Interviewer: Which surface of the target does this nanobody cover?

Designer: A patch of helices, a strand and adjoining loops on the ferric uptake regulation protein from Dyadobacter koreensis. Every structure and change in binding here comes from computation, not measurement.

Interviewer: The target, possibly one domain of the protein, reads: MILSDEIKNYCTSKNLRCTNNRLMLADYLQKLEGKAEADTLYMMFRKNGIKISPATIYQMLDWMVRQGFVTRIPGDNRRNVYCVQPGPMVS

The starting nanobody reads: EVQLVESGGGLVQPGGSLRLSCVGSGRSLSGYNLGWYRQAPGQEPEFLARINIPGVTRYADSVKGRFTISRDLAKSTVYLQMDYLKPEDTAVYYCNALDPQRAREAWGQGTQVTVSS

Numbering runs sequentially along each chain, without an antibody scheme. Is there any binding benefit from L98→N, in the binder's CDR3 loop?

Designer: None. It's a large predicted liability, so the starting design remains our baseline, the best so far. L98 rests against target Q85, and with asparagine there is no reliable bound arrangement. A shorter, polar side chain probably cannot replace leucine's nonpolar surface.

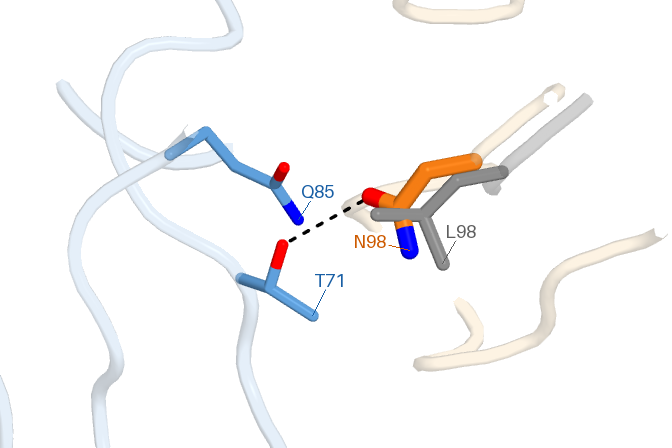
L98→N beside target T71 and Q85, with the old side chain gray, the new one orange and target residues blue. In every panel, a dashed line is a polar contact in that particular model; the text goes by what most predictions agree on, which may be fewer bonds.

Interviewer: Frankly, are P54→A in CDR2 and A103→G in CDR3 bad news for binding?

Designer: No, good news: predicted binding rises sharply, and this mutant becomes the baseline. A54 keeps proline's contacts with target Y10 and Q67 and adds a backbone-to-backbone hydrogen bond with Q67. Position 103 trades contact with target I73 for a similar bond with target R72, and binder N52 now meets target G68. Alanine has the backbone NH that proline lacks, and glycine may let the chains draw closer, but neither swap can take the credit alone.

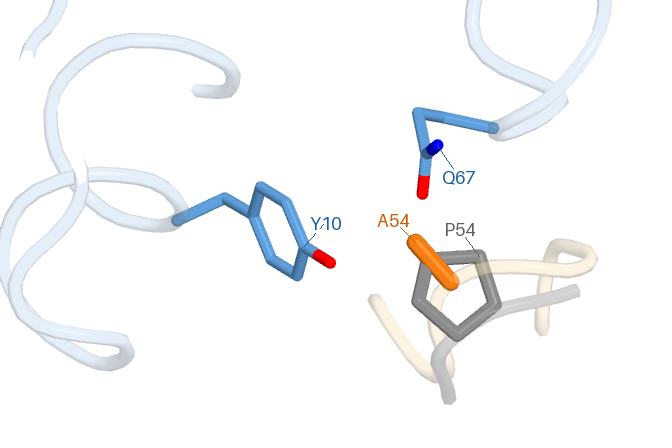
P54→A beside target Y10 and Q67.

Interviewer: After R58→S in CDR2 and P100→E in CDR3, how well does it bind?

Designer: Far less well, by prediction, so both are dropped. In the baseline, R58 only grazes target M1, E6 and Q85, while P100 sits against target G68 and T71 and shares a backbone hydrogen bond with target R72. The mutant cannot be placed with confidence. Losing proline's rigidity or arginine's reach could each contribute.

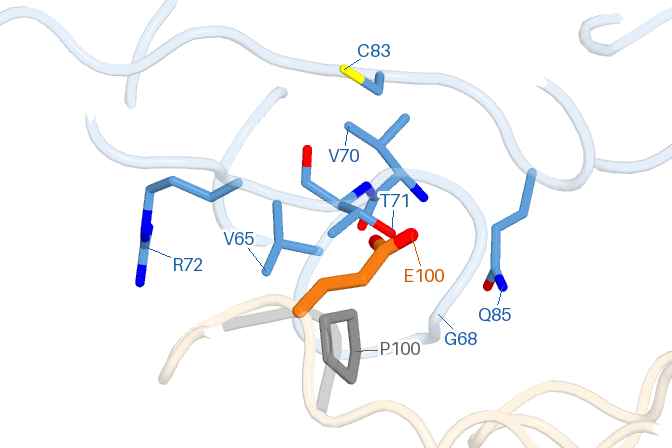
P100→E laid onto the baseline's pose, near target G68, T71 and R72.

Interviewer: Up, down, or flat: binding after A54→G and Q101→L?

Designer: Down, steeply, in the prediction. A54 lies against target Y10 and Q67, and Q101, in CDR3, against target V65, but the mutant finds no convincing fit. Glycine removes a methyl group and may loosen CDR2, while leucine removes a polar tip. Their effects can't be separated, and the baseline stands.

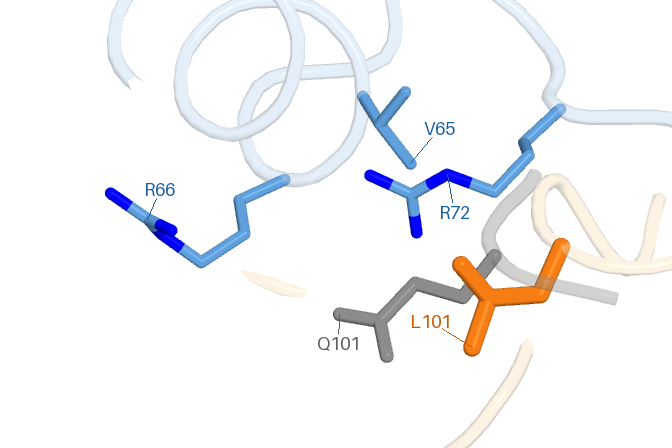
Q101→L beside target V65, R66 and R72.

Interviewer: Any binding benefit from R104→K, in CDR3?

Designer: No predicted benefit, and no harm. Neither side chain makes a lasting contact with the target, and both are positively charged. The baseline keeps arginine.

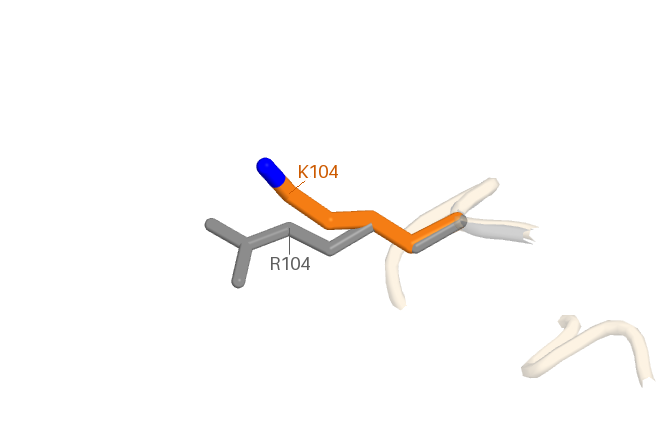
R104→K, with no target residue close enough to draw.

Interviewer: Is L98→N with G103→Q bad news?

Designer: Yes, modelled binding suffers badly, and neither is kept. L98 now leans on target T71, and G103 bonds to the backbone of target R72. The mutant has no dependable placement. Since L98→N is very damaging alone in the starting design, this says little about glutamine.

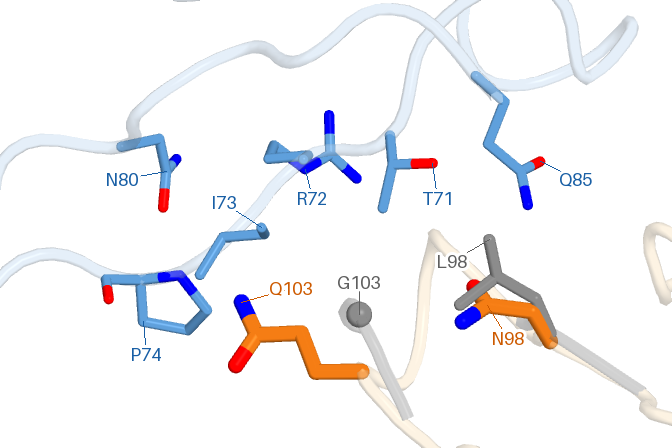
L98→N and G103→Q laid onto the baseline's pose, near target T71, R72, I73 and Q85.

Interviewer: After P100→L alone, how well does the nanobody bind?

Designer: Much less well, the prediction says, so proline stays. Its contacts with target G68, T71 and R72 give way to an uncertain arrangement. Leucine is nonpolar too, so I infer that the ring's compact shape or its restraint on the backbone is what matters.

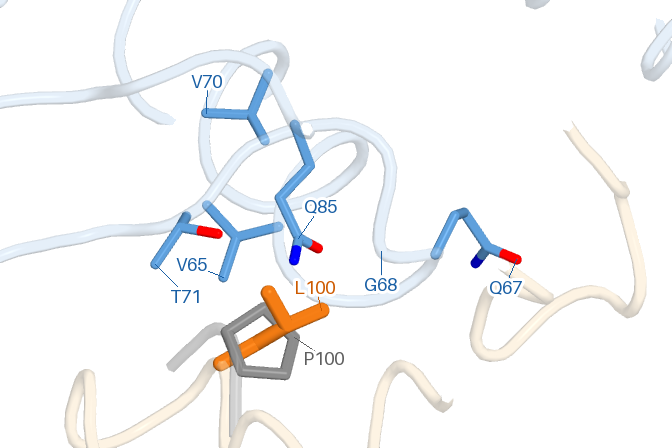
P100→L laid onto the baseline's pose, near target V65, G68 and T71.

Interviewer: Up, down, or flat with L98→N and G103→S?

Designer: Far down, as computed, and the baseline is unchanged. The contacts at stake are again with target T71 and R72, and again no trustworthy complex emerges. Serine is smaller than glutamine, but the loss of L98 could account for both results.

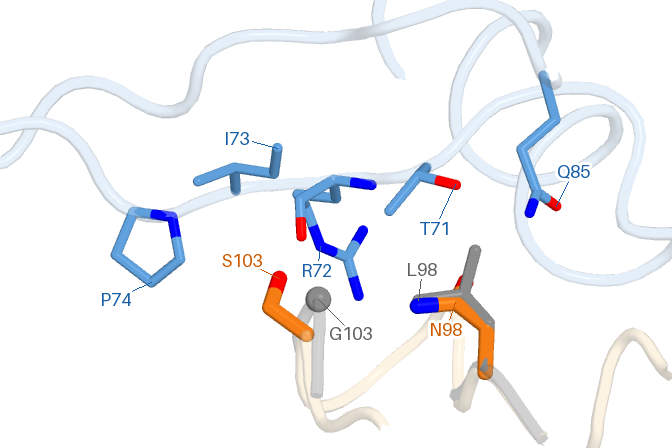
L98→N and G103→S laid onto the baseline's pose, near target T71, R72, I73 and Q85.

Interviewer: Does binding benefit from R58→K with G103→Y?

Designer: No, the pair is a heavy predicted liability and is discarded. R58's light touch on target M1, E6 and Q85 and G103's bond to target R72 are replaced by no clear binding mode. Tyrosine may crowd the target strand, though lysine also offers fewer hydrogen bonds than arginine.

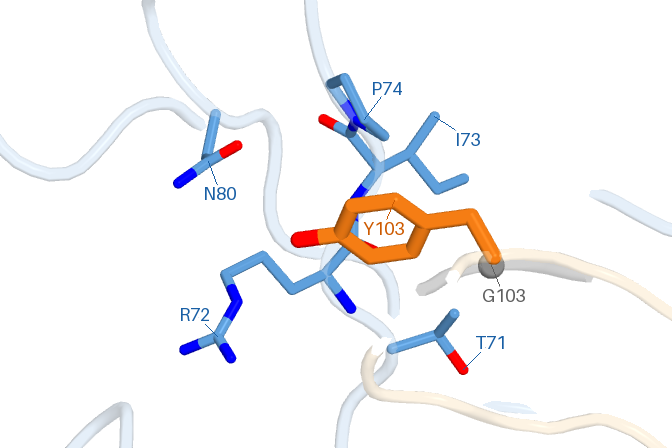
G103→Y laid onto the baseline's pose, near target R72, I73 and P74.

Interviewer: Plainly, are N52→Q and V56→A, both in CDR2, bad news?

Designer: Yes, predicted binding suffers greatly, so neither carries forward. N52 rests on target G68, whereas glutamine only brushes it and target E6, Q67 and F69. V56 nestles against target E6, Y10 and F69, and alanine holds none of them, perhaps because it is too short. Binder R50 also loses its salt bridge with target E6. Either swap could be responsible.

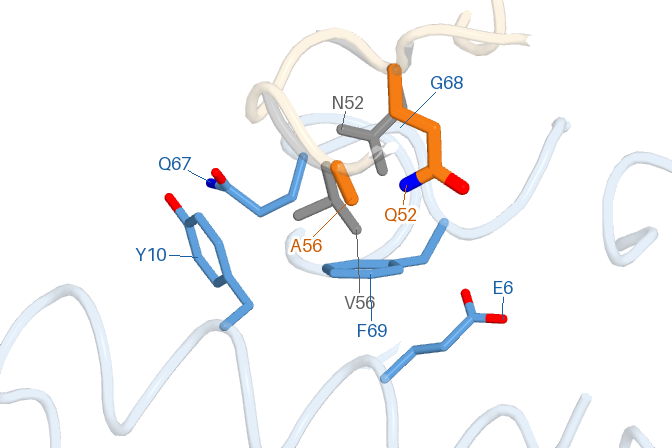
N52→Q and V56→A beside target E6, Y10, Q67, G68 and F69.

Interviewer: How well does it bind after P100→G and G103→D?

Designer: It's expected to bind far less well, and the baseline holds. Both original residues hydrogen-bond to the backbone of target R72, and the mutant lacks a credible docked position. Glycine may slacken the loop, and aspartate adds bulk and charge where the backbones meet.

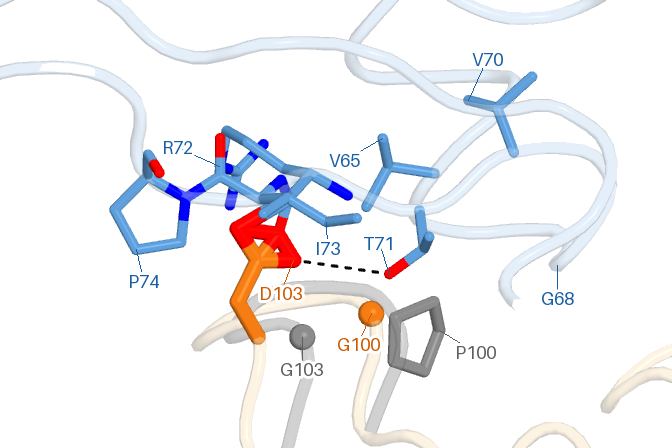
P100→G and G103→D beside target G68, T71, R72 and I73.

Interviewer: Up, down, or flat: binding after N52→L and R104→K?

Designer: Up, in the prediction, and both enter the baseline. L52 keeps the contact with target G68 and reaches target F69, whose aromatic ring suits a nonpolar neighbour. Framework F47 gains contacts with target G87 and P88, and binder R50 exchanges its salt bridge to target E6 for a hydrogen bond to target Q85. K104 still has no regular partner and is neutral alone, so leucine probably supplies the gain.

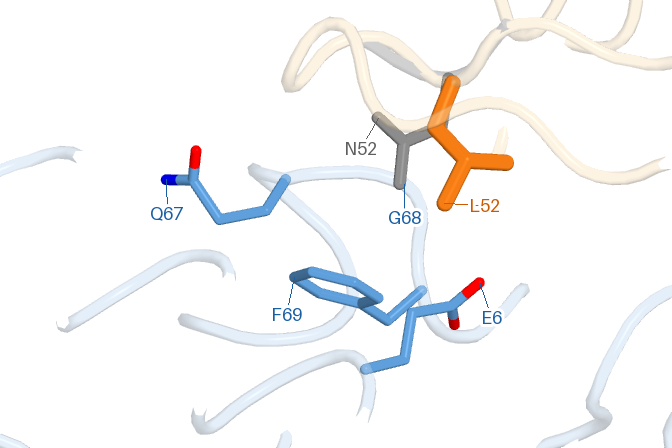
N52→L beside target E6, Q67, G68 and F69.

Interviewer: Any benefit from S28→P, in CDR1?

Designer: Neither benefit nor harm is predicted. Neither residue engages the target consistently, which may be why. Serine stays.

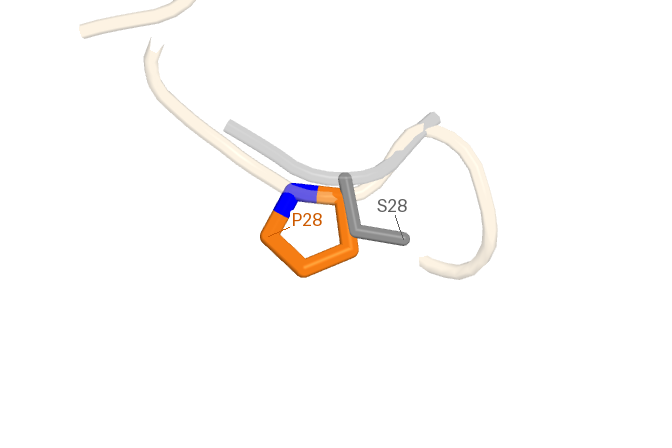
S28→P, with no target residue close enough to draw.

Interviewer: Is E105→Q, in CDR3, bad news for binding?

Designer: No, good news: computed binding rises, making this the baseline. Glutamate has no stable target contact, whereas glutamine hydrogen-bonds to the backbone of target G87. Its amide can donate a hydrogen bond, as a carboxylate cannot, which plausibly explains the gain. Binder Y37 also meets target P88, and binder R58 gains hydrogen bonds to target Q85 and the backbone of target V84. In exchange, binder N33 loses a hydrogen bond to target Q85, and binder F47 leaves target G87 and P88.

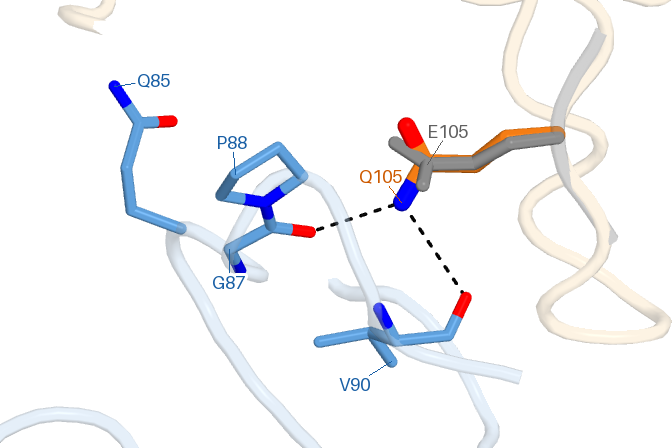
E105→Q beside target Q85, G87, P88 and V90.

Interviewer: After V56→F and L98→I, how well does it bind?

Designer: Less well, by prediction, so neither is adopted. V56 touches target E6, Y10 and F69, but phenylalanine retains only E6. L98 lies against target T71 and P86, which isoleucine merely skims. Both swaps stay hydrophobic, suggesting a problem of shape at one or both sites.

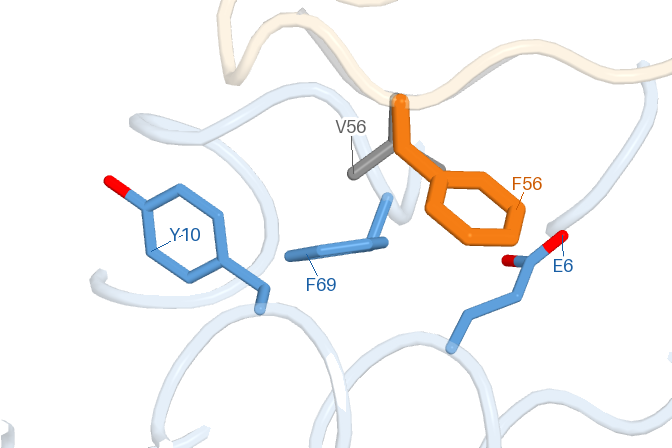
V56→F beside target E6, Y10 and F69.

Interviewer: Up, down, or flat after L52→K and P100→F?

Designer: Down by a wide margin, as modelled, leaving the baseline in place. L52 covers target G68 and F69, and P100 engages target G68, T71 and R72, but the mutant's placement is unresolved. Lysine brings charge to a nonpolar contact, and phenylalanine lacks proline's backbone restraint. Either could hurt.

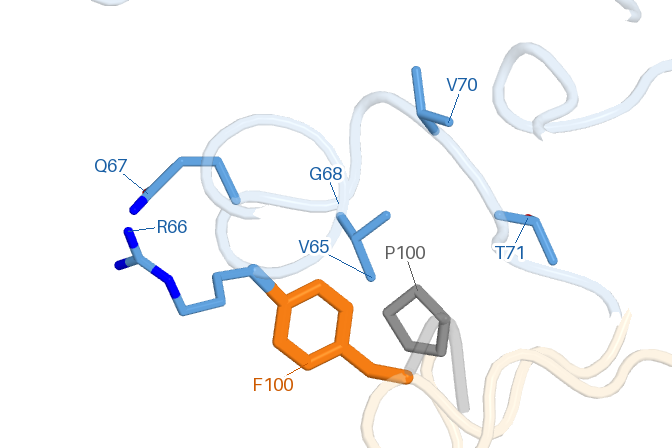
P100→F beside target V65, G68, V70 and T71.

Interviewer: Which design comes out best overall?

Designer: The one carrying N52→L, P54→A, A103→G, R104→K and E105→Q. It is predicted to bind far better than the start, with a confidently modelled interface: EVQLVESGGGLVQPGGSLRLSCVGSGRSLSGYNLGWYRQAPGQEPEFLARILIAGVTRYADSVKGRFTISRDLAKSTVYLQMDYLKPEDTAVYYCNALDPQRGKQAWGQGTQVTVSS

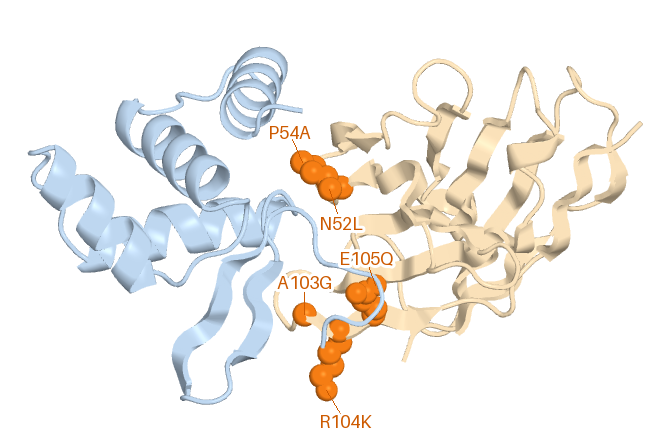
The whole final complex, with the target pale blue, the binder pale orange and side chains that differ from the start as orange spheres.

Interviewer: So what does this target want from a binder?

Designer: The predictions favor modestly sized nonpolar side chains in CDR2: leucine at 52 against target G68 and F69, alanine at 54 against target Y10 and Q67, and valine at 56 against target E6, Y10 and F69. Beside them, arginine at 58 supplies hydrogen bonds and a salt bridge to target E6.

In CDR3, they favor leucine at 98 and proline at 100 against target T71, with binder P100 and G103 bonding to the backbone of target R72. A neutral hydrogen-bond donor at 105 suits target G87, while framework Y37, P45 and W107 surround target P88.

The clearest things to avoid are asparagine at 98 and replacing proline at 100. Bulk at 103, charge at 52 and resizing 56 also look unfavorable, though that evidence comes only from paired swaps.